Q: The target is a DUF5606 domain-containing protein from Bacteroidota: MNLKSIISVTGKPGLYKIVSQTKNGFVVESLVDNKKVPVYASDKVSALEDISIYTTSEDMPLIEVYAKLYESTKGAEAIDHNAKPEELRAFLAKVVPFDQERVYNSDLKKLFLWFNILVKSDFIKNQEAEAKKEVAAQKDDKKKVTEKKTTAPKKVAAAKPIVAKKPSATKAPIKKAAGSKKNG

The starting nanobody, numbered sequentially, is: EVQLLESGGGEVQPGGSLRLSCAASGFIFSLAAMSWYRQAPGKQREWVSTITNDGRTSYAESVKGRFTISRDNAKNTLYLQMSSLRAEDTAVYYCAKGSRILKEGGPPEYSYTYWGQGTLVTVKP

Backbone model:
Amino acid sequence: MNLKSIISVTGKPGLYKIVSQTKNGFVVESLVDNKKVPVYASDKVSALEDISIYTTSEDMPLIEVYAKLYESTKGAEAIDHNAKPEELRAFLAKVVPFDQERVYNSDLKKLFLWFNILVKSDFIKNQEAEAKKEVAAQKDDKKKVTEKKTTAPKKVAAAKPIVAKKPSATKAPIKKAAGSKKNG
Amino acid sequence: EVQLLESGGGEVQPGGSLRLSCAASGFIFSLAAMSWYRQAPGKQREWVSTITNDGRTSYAESVKGRFTISRDNAKNTLYLQMSSLRAEDTAVYYCAKGSRILKEGGPPEYSYTYWGQGTLVTVKP
């Protein structure tokens, strides 16, 4: 699963998929009603691939949260985002050790609203189907020389980077942990 | 895969100037918040400056008025123009890609999990 092309736009309901990039913005398609609309540089746009939530340890990318939810629900929608706050919290806590004090009820409502849109639109299911087609079409013969793709995981220092002193302890070392990065 | 590659470091006299660059790939650069951090010998890594996807900038107090962060979304490149450099600016400077914390309303909060390898800036006494 990835959220590579999925955005939210302030002032517009729902989620959108980027169809094409233009000089001054994007053409996007609503995951709710499939209408294509332009989105401009002046719009406030957030890419879902760049969103994380607070946990009791390292901040977790939303894509990872949604992968865990999708497995937990066996590909079905999760709890309705309008459910009681304690029910939303209990539902998410079964799969993610989110930070109960730093994640607010309104944040959880948005989290489940977006997840249920992604499931209802079949975005995740279609993405899996496309991946399976690509694998089958490639046959075999990938390079056997496998690079270990390593995200240099470190504890994510979720602080606010508002003022000074913002060491993200999660990626402390500048050198990639895998010094085996000989060719990319 | 997110890749960030800093360049432009070097040695400079006090009062001098340098421009750092960070070439970015593996994500939609125009939608990401980007930051510079630095780590002086024997000190913790510290935040220097942030530029949001919509171009708003902020700076650590120690660099305000001397450093300017900018971005060129067409070239997927982040910049830091440094001027009036001082000995205490000596550090390895890192480019960082922000992840926005999921929030309904309020000021944006960021988590930085992707970093470049850094570029050394030395200001000679």

A: All structures and outcomes here are computed predictions, with no laboratory measurement behind them.

Q: Binder Ser99, in CDR3, only brushes target Asp50 and Ser52. Does histidine in its place strengthen the binder's hold?

A: Yes, predicted binding strengthens, and this variant becomes the current lead. His99 rests against target Asp50 and Pro61 and hydrogen-bonds to Ser52, probably bridging a gap that serine is too short to span.

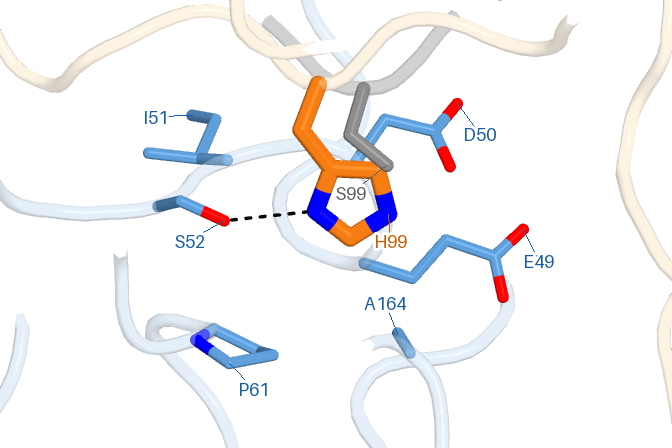
Histidine (orange) in place of binder Ser99 (gray), with target residues including Asp50, Ser52 and Pro61 in blue. Only one of the repeated predictions is pictured each time, with dashes for its possible hydrogen bonds; the text goes by what most predictions agree on, which may be fewer bonds.

Q: CDR3's Ile101 lies against target Ser52 and Tyr54. Is tyrosine in its place a neutral change?

A: No, it is predicted to be detrimental. Tyrosine adds contact with target Ile53 and a hydrogen bond to Asp59, but the binder shifts, parting its Ser111 from target Asp59 and its His99 from target Pro61. The ring may gain contacts at its neighbours' expense.

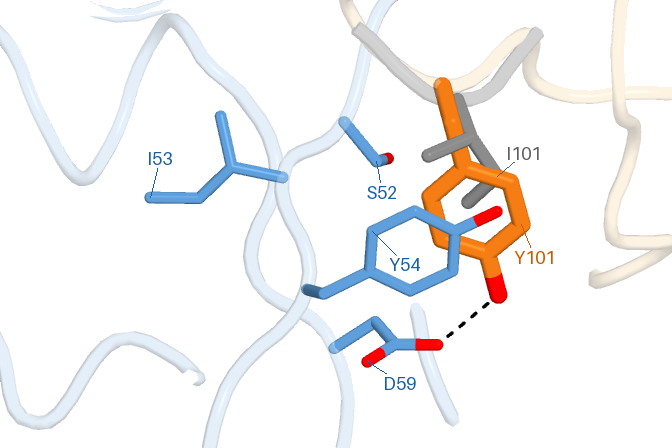
Tyrosine in place of binder Ile101, with target Ser52, Ile53, Tyr54 and Asp59.

Q: CDR3's Tyr112 grazes target Pro167. How does glycine in its place affect recognition?

A: Modelled recognition suffers. Glycine only skims target Asp59 and Thr170, so contacts explain little. Its flexibility may loosen the loop.

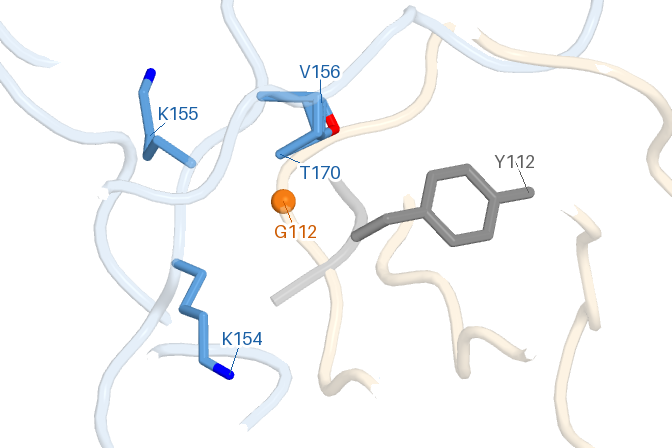
Glycine in place of binder Tyr112, with target Lys154, Lys155, Val156 and Thr170.

Q: CDR3's Glu104 touches target Ser106, salt-bridges to Lys110 and hydrogen-bonds through its backbone to Asp107. Is binding preserved, improved or reduced with glutamine in its place?

A: Preserved, by prediction, and the lead keeps glutamate. Glutamine loses the salt bridge but still touches target Lys110 and retains the other contacts, suggesting the charge is dispensable.

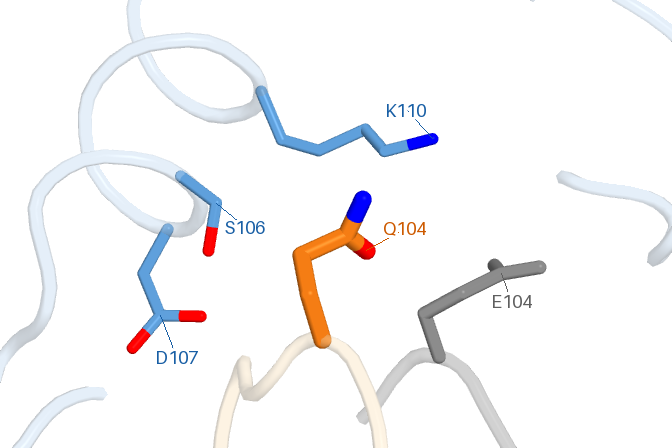
Glutamine in place of binder Glu104, with target Ser106, Asp107 and Lys110.

Q: Does asparagine in place of binder His99, which meets target Asp50, Ser52 and Pro61, reduce affinity?

A: No, predicted affinity seems steady, and histidine stays. Contact with target Pro61 goes, as does binder Asn53's bond to target Val45. Asparagine still touches target Asp50 and hydrogen-bonds to Ser52, which may be what matters here.

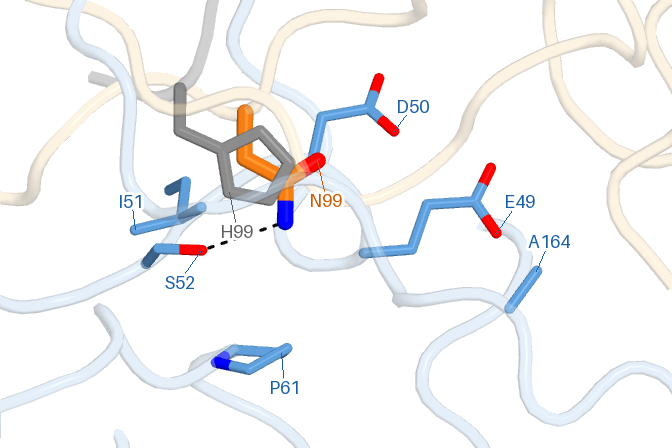
Asparagine in place of binder His99, with target Asp50, Ser52 and Pro61.

Q: CDR3's Glu109 hydrogen-bonds to target Tyr54. Does glycine in its place strengthen binding?

A: No, computed binding gets weaker. Glycine makes no lasting target contact, and either the missing bond or a floppier loop could be responsible.

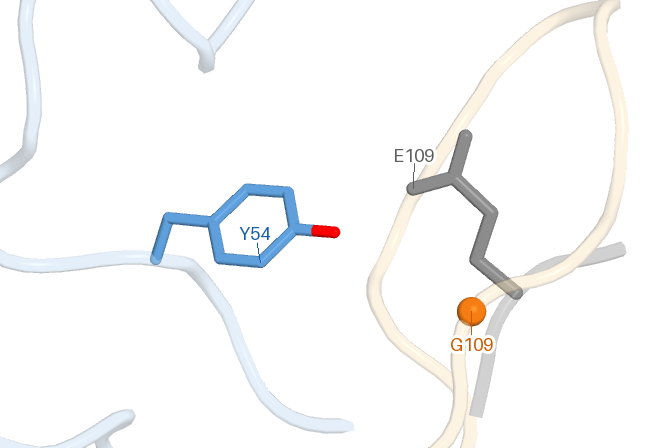
Glycine in place of binder Glu109, with target Tyr54.

Q: CDR3's Thr113 has no consistent contact with the target. Is isoleucine in its place neutral?

A: Yes, it is predicted to be neutral and is not carried forward. Isoleucine reaches target Pro61, but that nonpolar contact apparently adds little.

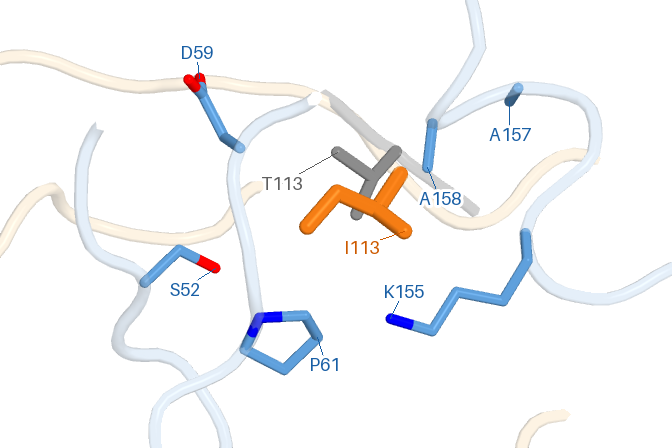
Isoleucine in place of binder Thr113, with target Ser52, Asp59 and Pro61.

Q: CDR3's Lys103 salt-bridges to target Asp107 and hydrogen-bonds to the backbone of target Arg102. What does asparagine in its place do to recognition?

A: Predicted recognition looks essentially the same, so lysine stays. Asparagine loses both bonds and hardly reaches target Asp107. New contacts may compensate: binder Ile101 with target Asp59, and binder Leu102 with target Asp107.

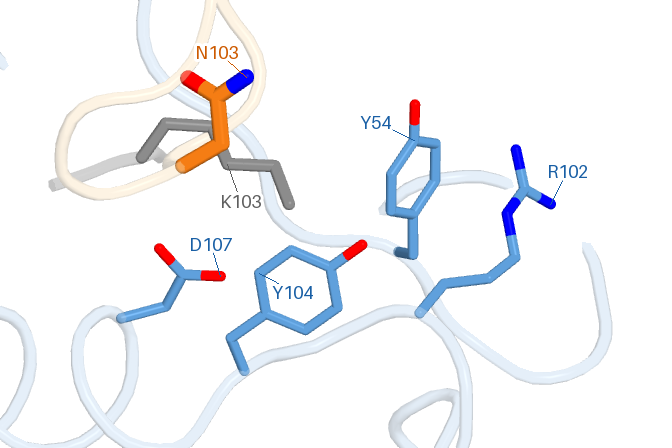
Asparagine in place of binder Lys103, with target Arg102, Tyr104 and Asp107.

Q: With histidine in place of that same Lys103, the partner of target Arg102 and Asp107, is binding preserved, improved or reduced?

A: Modelled binding is preserved, leaving the lead unchanged. Histidine leans on target Tyr104 and hydrogen-bonds to Asp107, so a salt bridge again seems optional.

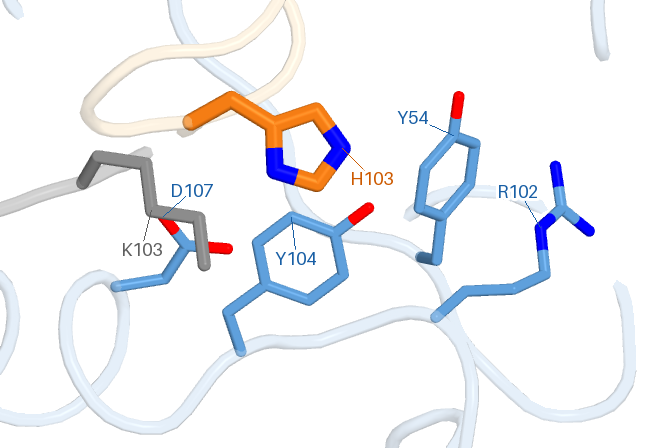
Histidine in place of binder Lys103, with target Arg102, Tyr104 and Asp107.

Q: Does proline in place of binder Ile101, which sits against target Ser52 and Tyr54, reduce affinity?

A: Yes, predicted affinity decreases. Proline keeps only the Tyr54 contact. Binder His99 and Ser111 lose their hydrogen bonds to the target, and binder Glu104 leaves target Ser106. Proline's constrained backbone may distort the loop.

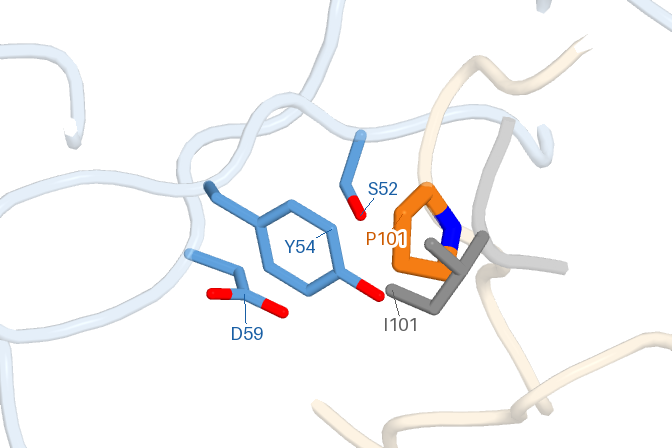
Proline in place of binder Ile101, with target Ser52, Tyr54 and Asp59.

Q: Does lysine in place of binder Thr113, which lacks a steady target partner, strengthen the hold?

A: Yes, it strengthens predicted binding and joins His99 in the current lead. Lysine touches target Pro61 and hydrogen-bonds to the backbone of Asp59. Since isoleucine reaches Pro61 without benefit, the gain probably comes from that bond or from positive charge near an acidic residue.

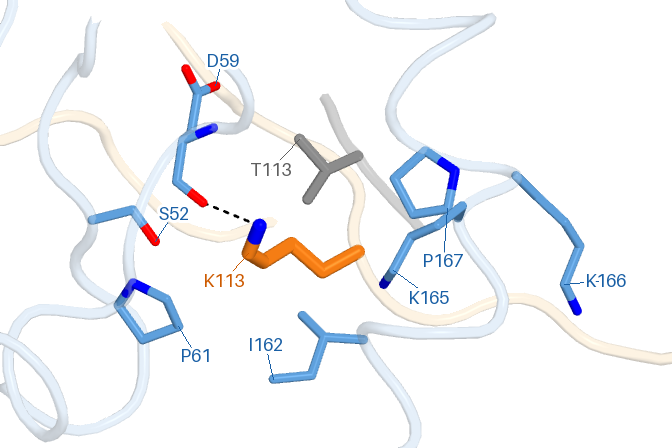
Lysine in place of binder Thr113, with target Ser52, Asp59 and Pro61.

Q: CDR3's Leu102 nestles among target Ile51, Ile53, Lys110, Leu111 and Trp114, and pairs backbones with Ser52. Is threonine in its place neutral?

A: No, it is predicted to be highly detrimental. Threonine retains target Ile51, Ile53 and the backbone pairing but loses Lys110, Leu111 and Trp114. Being shorter and polar, it likely underfills a hydrophobic pocket. An extra bond to target Ser52 and a salt bridge from binder Lys113 to target Asp59 do not make up the loss.

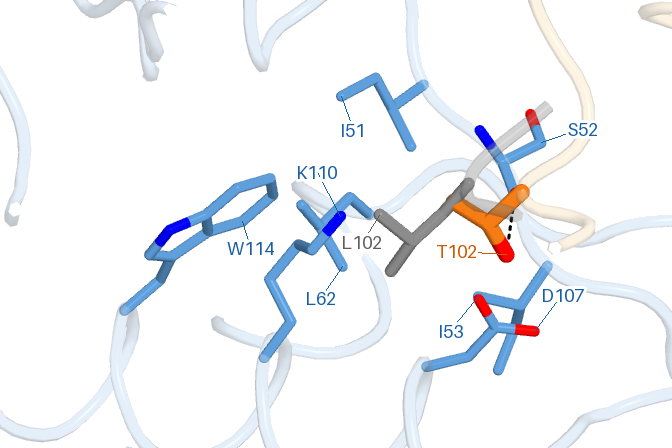
Threonine in place of binder Leu102, with target Ile51, Ser52, Ile53, Lys110 and Trp114.

Q: How is recognition affected by arginine in place of binder Ile101, next to target Ser52 and Tyr54?

A: Computed recognition suffers. Arginine keeps target Tyr54 and salt-bridges to Asp59, but leaves Ser52. That target serine also trades its hydrogen bond with binder His99 for one with binder Ser111, possibly a poor exchange.

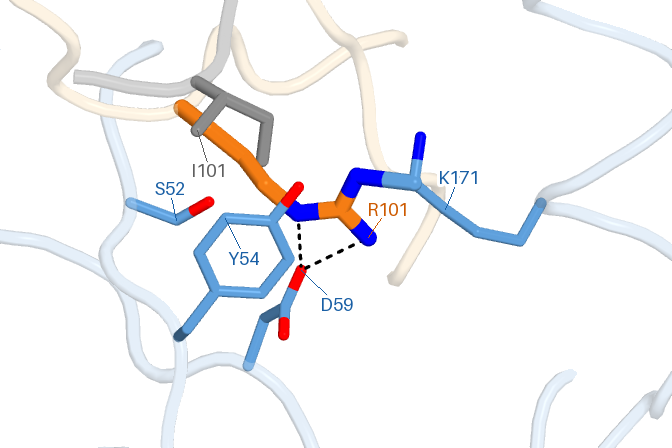
Arginine in place of binder Ile101, with target Ser52, Tyr54 and Asp59.

Q: Binder Tyr112 now lightly touches target Pro167 and Thr170. Is binding preserved, improved or reduced with phenylalanine in its place?

A: Improved, by prediction, so the current lead takes on Phe112. The pose shifts, but phenylalanine has no stable target contact to explain the gain. Given glycine's result, the ring may support the loop while the hydroxyl is unhelpful.

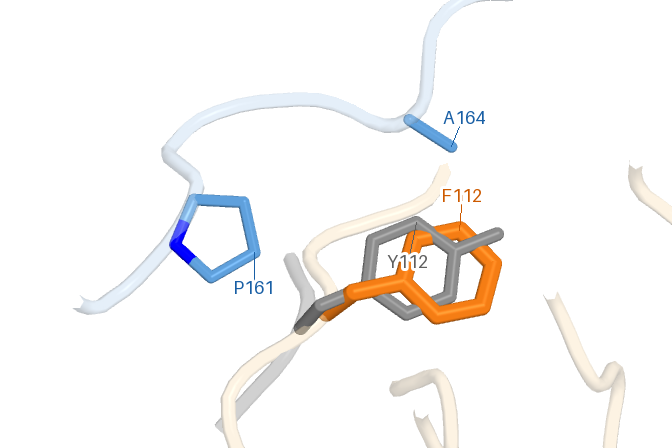
Phenylalanine in place of binder Tyr112, with target Pro161 and Ala164.

Q: In this lead, binder Lys103 only grazes target Tyr104 and Asp107. Does arginine in its place reduce affinity?

A: No, expected affinity seems steady, and lysine remains. Arginine presses against both residues, salt-bridges to target Asp107 and bonds to the backbone of target Arg102. Contacts at this position appear to count for little.

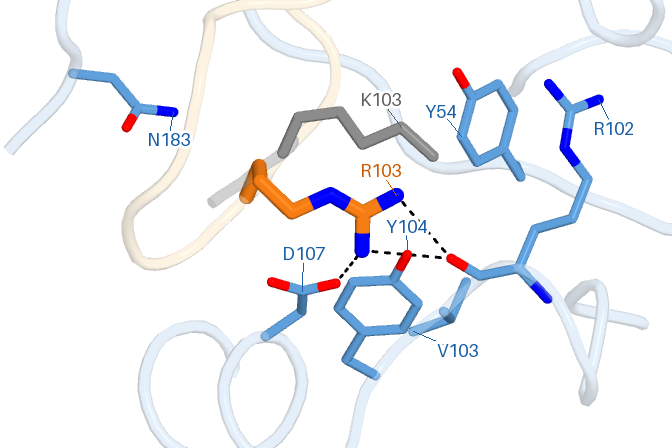
Arginine in place of binder Lys103, with target Arg102, Tyr104 and Asp107.

Q: CDR2's Arg56 makes no sustained target contact. Does threonine in its place strengthen binding?

A: No, predicted binding stays roughly level, and the mutation is not kept. Binder Arg100 gains a hydrogen bond to target Ser46, but threonine itself engages nothing on the target, probably lying outside the interface.

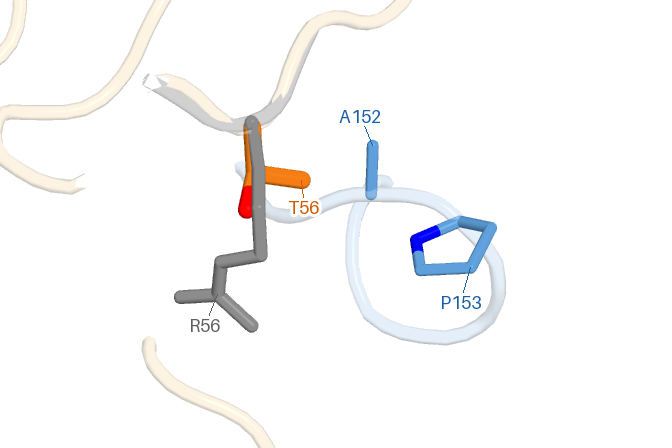
Threonine in place of binder Arg56, with target Ala152 and Pro153.

Q: With Phe112 present, binder Ile101 touches target Ser52, Tyr54 and Asp59. Is arginine in its place neutral in this setting?

A: No, predicted binding falls sharply. Arginine again salt-bridges to target Asp59 while losing Ser52, and binder His99 loses its bond to that serine. Disruption around target Ser52 is a plausible cause, though the contacts do not clearly explain the larger penalty.

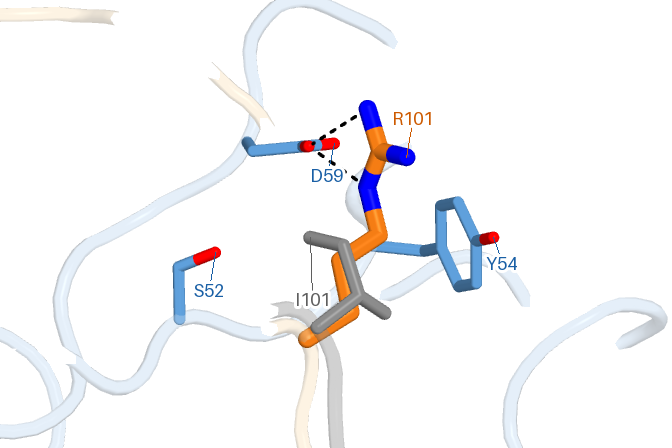
Arginine in place of binder Ile101, shown with target Ser52, Tyr54 and Asp59.

Q: Which variant ranks best overall?

A: The one with histidine in place of Ser99, phenylalanine in place of Tyr112 and lysine in place of Thr113. It ranks far above the start, with a confidently predicted interface: EVQLLESGGGEVQPGGSLRLSCAASGFIFSLAAMSWYRQAPGKQREWVSTITNDGRTSYAESVKGRFTISRDNAKNTLYLQMSSLRAEDTAVYYCAKGHRILKEGGPPEYSFKYWGQGTLVTVKP

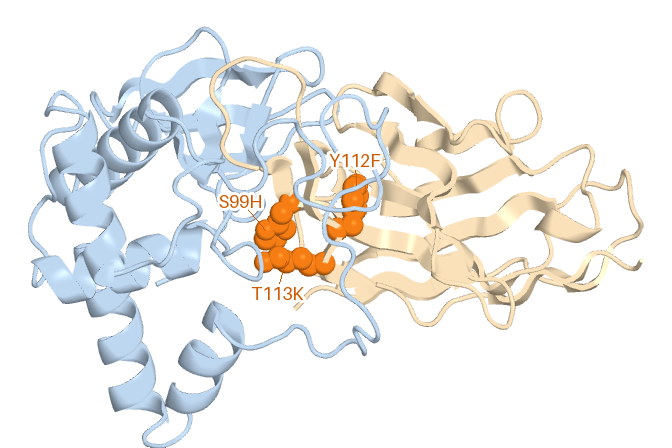
The whole final complex, with the target pale blue, the binder pale orange and side chains that differ from the start as orange spheres.

Q: What does this target want from a binder?

A: The predictions favor a CDR3 whose Arg100 and Leu102 pair backbones with the target at Asp50 and Ser52. Binder position 102 prefers a large hydrophobic side chain for the pocket by target Trp114, and isoleucine fares best at 101.

Around that core, they favor histidine or asparagine at binder 99 to bond with target Ser52, glutamate at 109 for target Tyr54, lysine at 113 for target Asp59, and phenylalanine at 112. Binder Leu31 against target Phe26, Val45 and Ala47, and binder Lys97 paired with target Asp50, extend the modelled interface, though no variant tests them.

Binder positions 56, 103 and 104 tolerate the mutations tried. The predictions argue against a small polar residue at 102, glycine at 109 or 112, and tyrosine, proline or arginine at 101, where even a new salt bridge does not appear to repay disturbed neighbouring contacts.